# A nanobody against a 2Fe-2S cluster binding protein

The target is a 2Fe-2S iron-sulfur cluster binding domain-containing protein from Alphaproteobacteria: MVQLHFIQPDGTRTSIEAEPGRSVMEVVQSNGIAGIVAECGGSMACATCHAFIDEATIEKIGRSSDMEDEMLDFAATPRRDNSRLTCQVTVTDALEGAEIEIPAEQH

The starting binder is a nanobody: QVQLQESGGGLVQAGGSLRLSCKASGIDISKYLMTWYRQAPGKERELVALILSKRYPNTVDSVKGRFTISRDNVQNTVYLEMNNLKPEDTAVYYCNARAKYGREDYWGQGTQVTVSS

A model of the two together, with the target as the first chain:
């Protein structure tokens, strides 16, 4: 199990134990955490699973693909350097203790 | 000023094919995320397919292998080629253009697709 910390726009923190191999988007949705819409169900057919991953953790995981990087420009909350589409982020030991900030809007 | 005009809808029998077009004016579609949505009666609008400004097409799983999105930047037009249509594909299909960096987006008026069994 990998511990993830989700931070809402209002600062509320929710900690979840996640199974490795699932996407971060799937963890959010299966645990009822608000703020990830994922209109396409994680198929990379939309930009509505956007989140910000803490800097220390983002250095440990693979960078976004060219397609994800282009899609992030269209996210409703403007991207930052630490933006990812959470359907493309797999839970691994590299995410242990990660802080994941939920953006204010996905639409 | 900005207009998205959908065309190509109609009545078709199950297993049939249609090609939808979305002609844009007032914007350059090469700079926009172009998306097809659909809305069936009594249901929420749902995403069907999109194509990034750099020609990365994608479709949702329910239509994968049956629908193909493409774009012609010279004609400023986006297409949705729909094959092996099913009654559950019956909906109004809408074209959407979304700007970068959280800016406004634009919608067409929609085109009706009706698939009879």
């Amino acid at each position: 199990m990998v511990q993830l910390h989700f931070i809402q726009p209002d600062g509320t923190r929710t900690s979840i134990e996640a199974e490795p191999g699932r996407s971060v988007m799937e963890v959010v949705q299966s645990n009822g955490i608000a703020g990830i819409v994922a209109e396409c169900g994680g198929s990379m057919a939309c930009a509505t699973c956007h989140a910000f991953i803490d800097e220390a953790t983002i250095e440990k995981i693979g960078r976004s693909s060219d397609m994800e990087d282009e899609m992030l420009d269209f996210a409703a909350t403007p991207r930052r350097d630490n933006s990812r589409l959470t359907c493309q982020v797999t839970v691994t030991d590299a995410l242990e203790g990660a802080e994941i900030e939920i953006p204010a809007e996905q639409h | 000023q900005v207009q998205l005009q959908e065309s190509g809808g109609g009545l078709v029998q199950a297993g049939g094919s249609l090609r939808l077009s979305c002609k844009a004016s007032g914007i350059d579609i090469s700079k926009y995320l172009m998306t097809w949505y659909r809305q069936a009666p009594g249901k929420e609008r749902e995403l069907v397919a999109l194509i990034l400004s750099k020609r990365y097409p994608n479709t949702v799983d329910s239509v994968k292998g049956r629908f193909t999105i493409s774009r012609d930047n010279v004609q400023n037009t986006v297409y949705l080629e729909m094959n092996n249509l099913k009654p559950e594909d019956t909906a109004v299909y809408y074209c959407n253009a979304r700007a970068k960096y959280g800016r406004e987006d634009y919608w067409g008026q929609g085109t009706q697709v009706t698939v009879s069994s």

The target's site combines helical residues (Asp66, Met67, Glu70, Met71, Asp73, Phe74) with loops carrying Glu39, Cys40, Ser43 through Cys46, Ala75, Ala76, Pro78 and His107. Numbering is sequential, without an antibody scheme. All structures and binding outcomes here are computed, not measured. Each candidate is made from, and compared with, the baseline: the best design so far.

## The loops facing Met71 and Phe74

Problem: Is Leu52Ile/Asn58Ile/Arg98Ile/Gly102Trp, across CDR2 and CDR3, worth making?

Solution: Probably not; binding is predicted to fall. In the baseline, Leu52 packs against the target's Glu70, Met71 and Phe74, while Asn58 and Arg98 hydrogen-bond to its backbone at Met44 and Phe74. Isoleucine side chains cannot make those bonds, but the candidate has no reliable pose and no edit can be singled out.

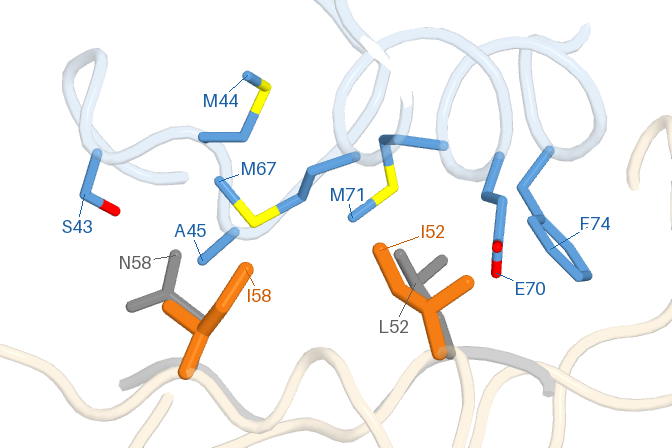
Leu52Ile and Asn58Ile near the target's Met44, Met71 and Phe74, with old side chains gray, new ones orange and target residues blue. Only one of the repeated predictions is pictured each time, with dashes for its possible hydrogen bonds; only those that persist from model to model count as bonds in the text.

Problem: With Leu50Trp in CDR2, does the binder become less sticky?

Solution: Yes, in the prediction. Leucine touches the target's Ala45, Cys46 and Met71, whereas tryptophan meets Met44 and Ala45. Framework Tyr37 loses its hydrogen bond to target Glu39, although Arg103 gains a salt bridge to target Glu105. The bulky ring may shift how the binder sits.

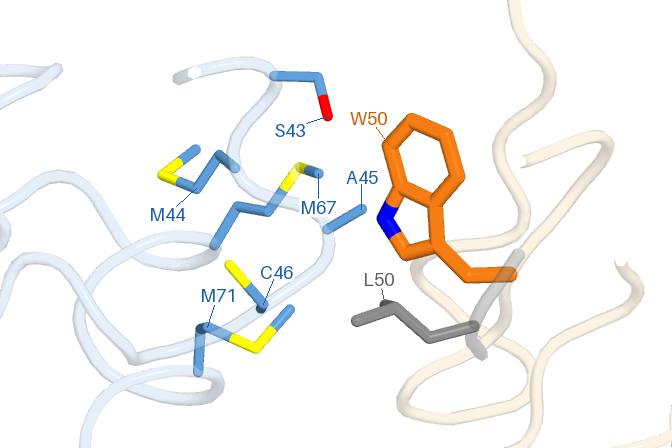
Leu50Trp with the target's Met44, Ala45, Cys46 and Met71.

Problem: Does Leu33Lys/Ser53Val/Arg98Lys/Lys100Asp, spanning all three CDRs, leave affinity intact?

Solution: No, predicted affinity drops sharply, and the pose is uncertain. Leu33 normally rests on the target's Met71 and Phe74, and Lys100 pairs with its Asp73. A charge against hydrophobic residues and an acid facing an acid are both plausible, unseparated causes.

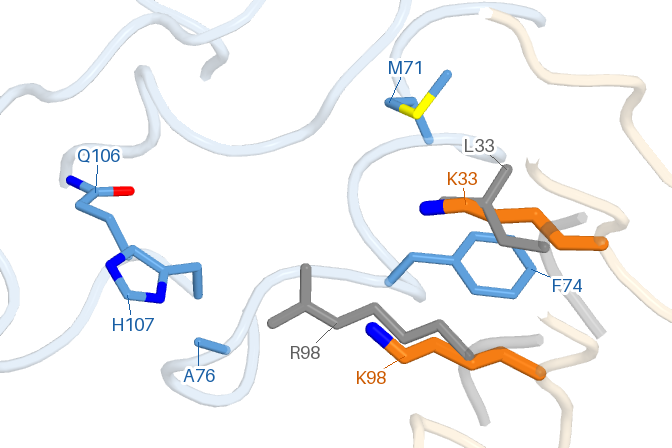
Arg98Lys and Leu33Lys near the target's Met71, Phe74 and His107.

Problem: How does Leu33Gln, in CDR1, rate for binding?

Solution: Very harmful, the prediction says. This edit alone leaves no dependable pose. Glutamine is close to leucine in size but polar, which suggests that the target's Met71 and Phe74 need a hydrophobic partner.

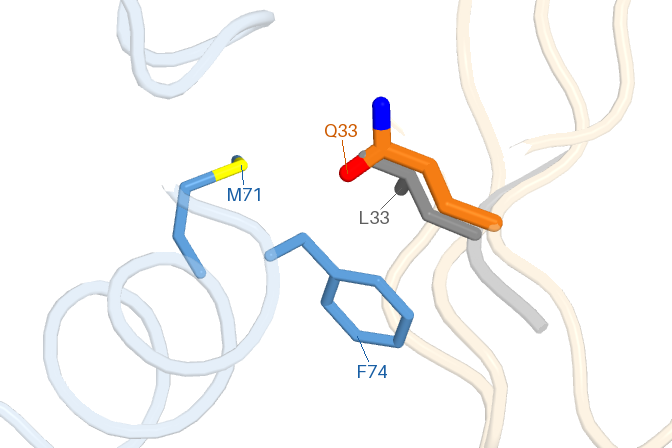
Leu33Gln beside the target's Met71 and Phe74.

## From the acidic helix to the Ala45 loop

Problem: Is Ser53Pro/Ala99Gly/Lys100Arg/Tyr101Gly, in CDR2 and CDR3, worth trying?

Solution: Probably, yes. A gain in binding is predicted, and this becomes the baseline. Pro53 packs against the target's Phe74, where serine only grazed Glu70. Arg100 bridges both Glu70 and Asp73, where lysine reached only Asp73; arginine's broad charged group suits neighbouring acids. Gly101 gives up tyrosine's packing but keeps the backbone hydrogen bond to Asp73. The edits share the credit.

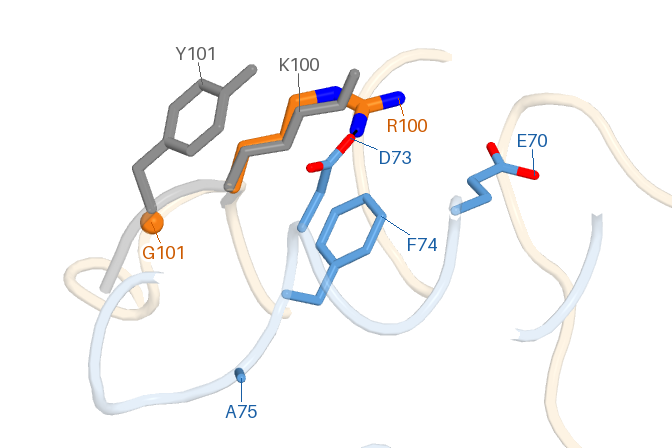
Lys100Arg and Tyr101Gly with the target's Glu70, Asp73 and Phe74.

Problem: Does Leu50Ser, in CDR2, make the binder less sticky?

Solution: No, it is predicted to become stickier, and the edit is carried forward. Serine gives up leucine's contact with the target's Met71 but hydrogen-bonds to the Ala45 backbone. Framework Val60 gains packing on target Cys40, while Arg98 leaves target His107. A smaller residue may let this loop settle more comfortably.

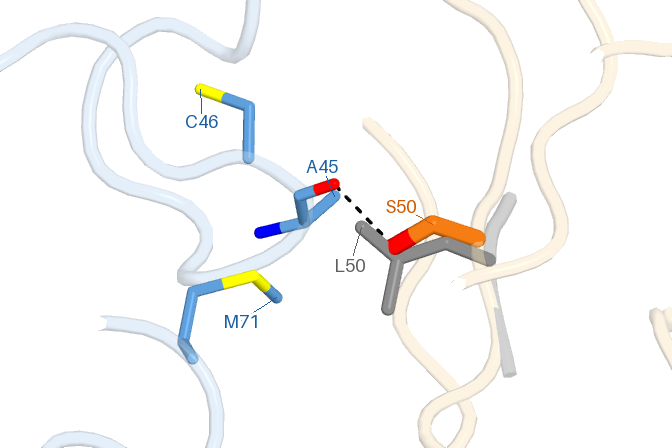
Leu50Ser with the target's Ala45, Cys46 and Met71.

Problem: Does affinity survive Tyr32Leu/Leu33Phe/Pro53Val/Tyr56Leu, in CDR1 and CDR2?

Solution: No, predicted affinity falls steeply. Phe33 still meets the target's Met71 and Phe74, but position 53 trades Phe74 packing for a backbone hydrogen bond to Glu70, and position 56 loses Met67. Arg100's bridge to Glu70 also goes. New contacts with target Ala75 and His107 apparently fail to compensate.

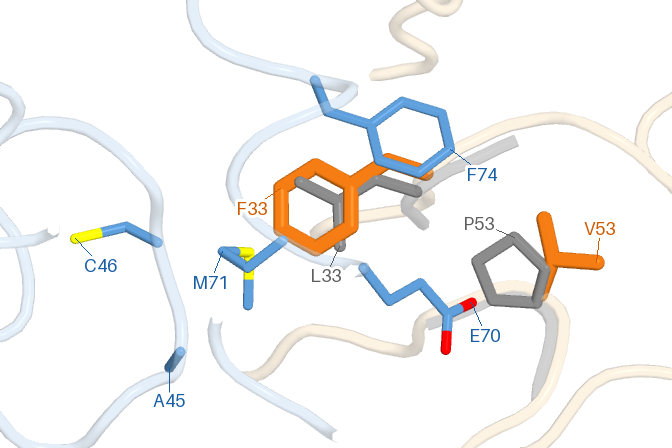
Leu33Phe and Pro53Val near the target's Glu70, Met71 and Phe74.

Problem: How would you rate Thr59Ser, in CDR2?

Solution: Neutral, by prediction, so the baseline stays. Either residue only brushes the target's Ser43, leaving threonine's methyl group little to contribute.

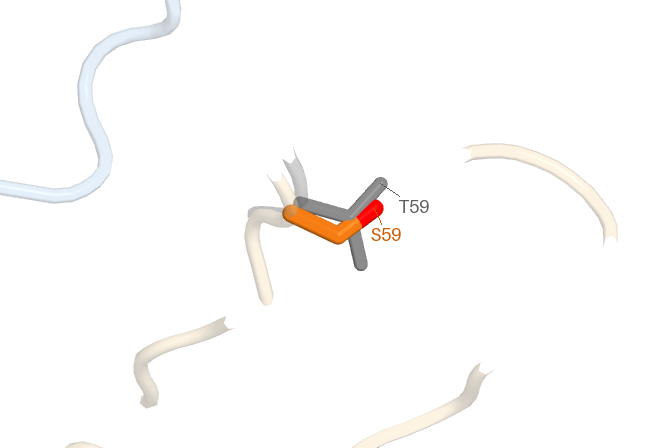
Thr59Ser, with no target residue close enough to draw.

Problem: Does Ser50Leu/Tyr56Phe/Asn58Glu/Arg100Pro, in CDR2 and CDR3, pay off?

Solution: Probably not; a large loss of binding is predicted. Positions 50 and 58 lose their hydrogen bonds to the target's Ala45 and Met44 backbone, Phe56 lets go of Met67, and Pro100 cannot bridge Glu70 or Asp73. Any of these could contribute.

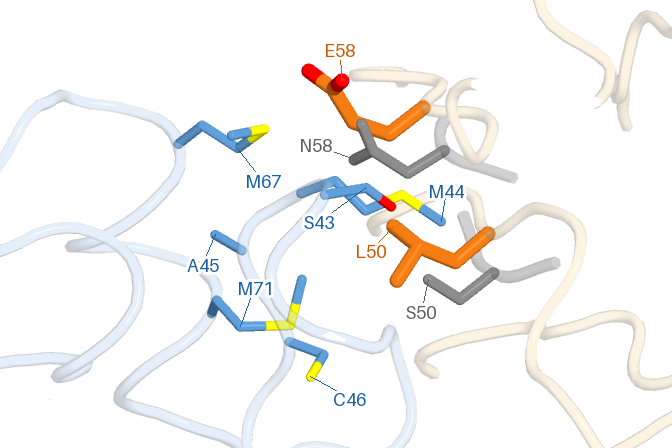
Ser50Leu and Asn58Glu near the target's Met44, Ala45 and Met71.

## Around the rim

Problem: With Pro57Thr in CDR2, is the binder less sticky?

Solution: No, stickier in the model, and this becomes the baseline. Neither residue holds a steady target contact. However, nearby Lys54 now forms a salt bridge with the target's Asp66, and Tyr56 hydrogen-bonds to and packs against that same acid. Removing proline's rigid ring plausibly lets the loop reposition.

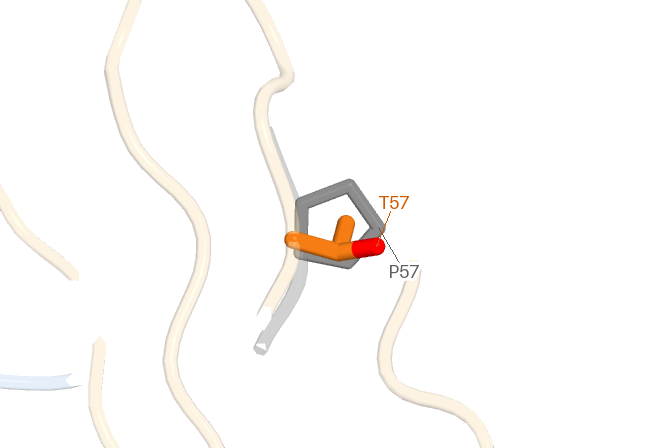
Pro57Thr, with no target residue within drawing range.

Problem: Does Ile29Val, in CDR1, leave affinity intact?

Solution: Yes, predicted affinity holds, and the baseline stays. Neither hydrophobic side chain steadily touches the target.

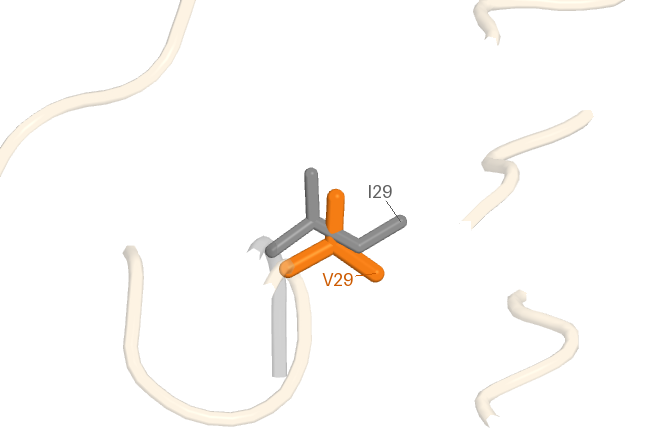
Ile29Val, with no target residue near enough to show.

Problem: How does Asp105Glu, in the binder's CDR3, rate?

Solution: Most likely neutral in the model, and it is not kept. The charge is unchanged, and the longer acid still finds no lasting target partner.

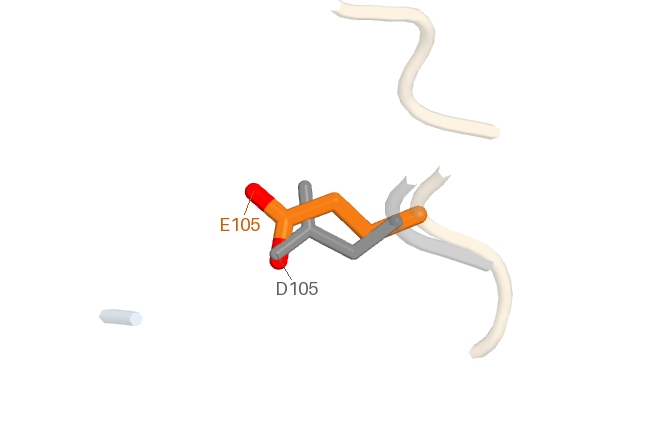
The binder's Asp105Glu, with no target residue drawn.

Problem: Is Asp28Ser, in CDR1, worthwhile?

Solution: Not for binding; no change is expected, so Asp28 stays. Removing a negative charge might seem useful against an acidic site, but neither residue engages the target.

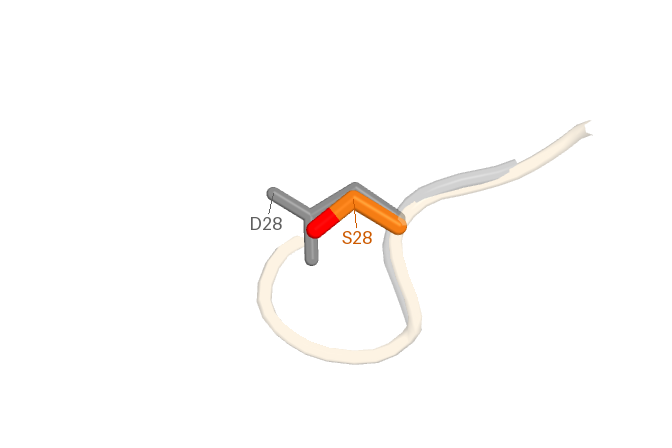
Asp28Ser, with no target residue close enough to appear.

Problem: Does Glu104Ala, in CDR3, cost any stickiness?

Solution: No, the model finds it about equally sticky, and the baseline stands. Position 104 has no steady contact either way. Gly102 gains a backbone hydrogen bond to the target's Ala75, without evident benefit.

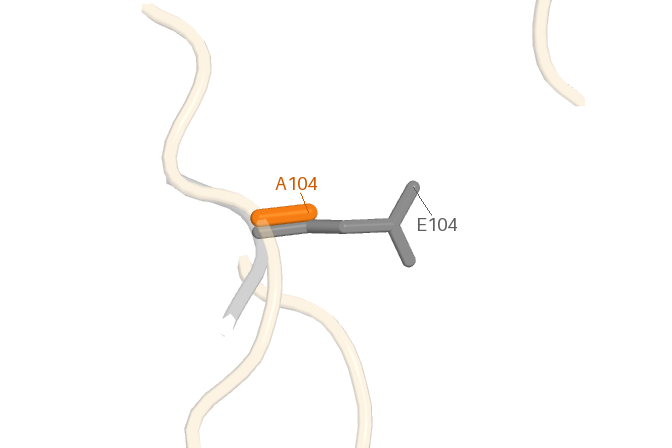
Glu104Ala, with no target residue in range.

## Along CDR2 and the CDR3 tip

Problem: Does Ser50Ile/Tyr56Val/Asn58Glu/Gly101Val, in CDR2 and CDR3, preserve affinity?

Solution: No, predicted affinity drops greatly. Each edited position loses a hydrogen bond, to the target's Ala45, Asp66, Met44 and Asp73 respectively. Lys54's salt bridge disappears too. Ile50 reaches Met71, but added hydrophobic packing seems a poor exchange.

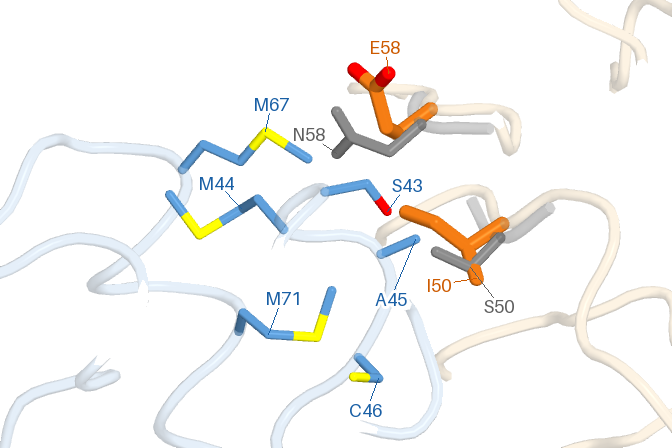
Asn58Glu and Ser50Ile near the target's Met44, Ala45 and Met71.

Problem: What rating does Gly102Ala, in CDR3, deserve?

Solution: Neutral, as predicted, and it is not adopted. Glycine skims the target from Asp73 to Ala76, while alanine's methyl packs on Ala76. Asn58 gains target Ser43 and Arg98 loses target Phe74, so the changes may cancel.

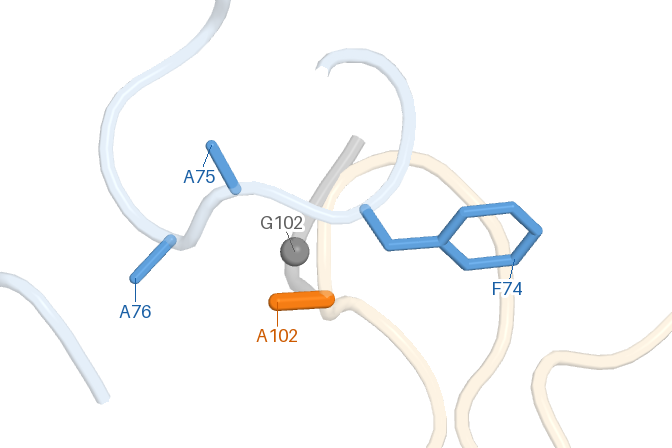
Gly102Ala beside the target's Phe74, Ala75 and Ala76.

Problem: Is Lys31Arg/Tyr32Glu/Ser50Ala/Gly102Glu, across all three CDRs, worth it?

Solution: Not for binding; little change is expected, and the baseline remains. Positions 31 and 32 still only graze the target's Phe74, and Glu102 finds no steady partner. Ala50 packs on Ala45 without serine's hydrogen bond, and Gly101 loses its bond to Asp73. Smallness may matter more than the hydroxyl at 50, though the other edits blur that inference.

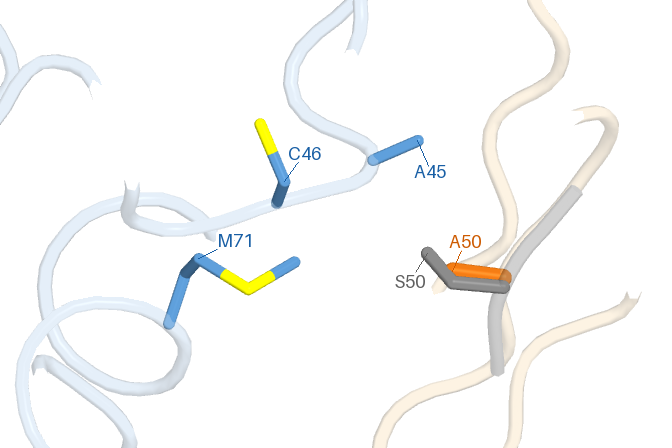
Ser50Ala with the target's Ala45, Cys46 and Met71.

Problem: With Tyr56Val in CDR2, does the binder become less sticky?

Solution: Yes, according to the model. Valine keeps the target's Met67 but loses both the packing and the hydrogen bond with Asp66. Lys54's bridge to Asp66 and Pro53's packing on Glu70 also vanish, suggesting that tyrosine steadies this stretch.

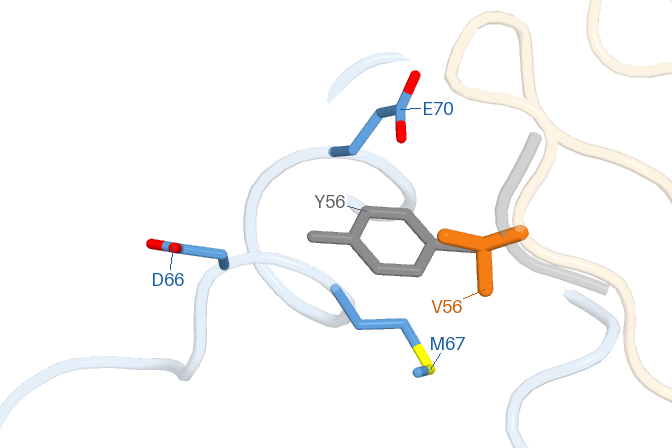
Tyr56Val with the target's Asp66, Met67 and Glu70.

Problem: Does Tyr56Met, at the same position, leave affinity intact?

Solution: No, predicted affinity drops. Methionine reaches the target's Met67 and Glu70, yet Asp66 again loses both position 56 and Lys54. Hydrophobic length apparently cannot replace a ring bearing a hydroxyl.

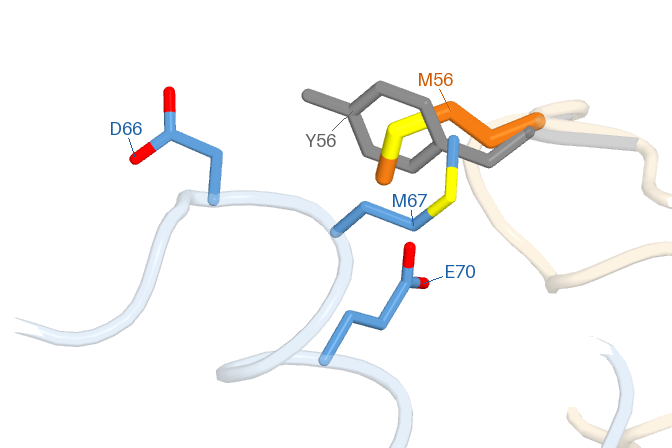
Tyr56Met with the target's Asp66, Met67 and Glu70.

## The whole interface

The best design carries Leu50Ser/Ser53Pro/Pro57Thr/Ala99Gly/Lys100Arg/Tyr101Gly. Its predicted binding is far better than the starting design's, with a confidently modelled interface.

Its sequence is: QVQLQESGGGLVQAGGSLRLSCKASGIDISKYLMTWYRQAPGKERELVASILPKRYTNTVDSVKGRFTISRDNVQNTVYLEMNNLKPEDTAVYYCNARGRGGREDYWGQGTQVTVSS

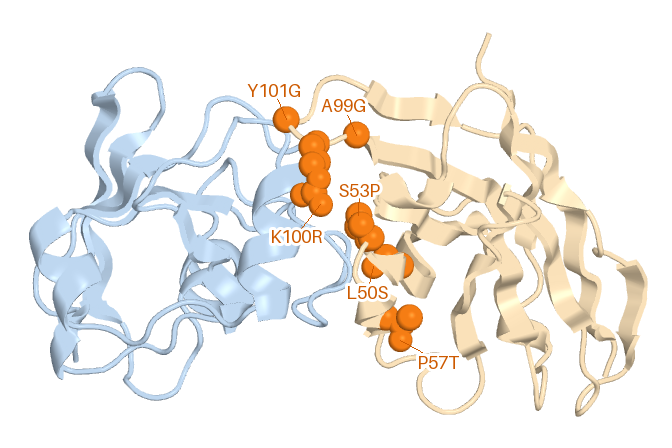
The final complex, with the target pale blue, the binder pale orange and changed side chains as orange spheres.

The predictions favor a hydrophobic centre, with the binder's Leu33 and Leu52 covering the target's Met71 and Phe74, and Pro53 and Arg98 also resting on Phe74. The target's acids suit basic or hydrogen-bonding partners: Arg100 for Glu70 and Asp73, Lys54 and Tyr56 for Asp66, and framework Tyr37 for Glu39. Threonine is favored over proline at 57, probably through loop shape. The target's Met44–Ala45 backbone is best met by Asn58 and a small residue at 50.

The predictions argue against a polar residue at 33, bulk at 50, and valine or methionine at 56. Edits tried at the binder's peripheral positions 28, 29, 59, 104 and 105 make little predicted difference.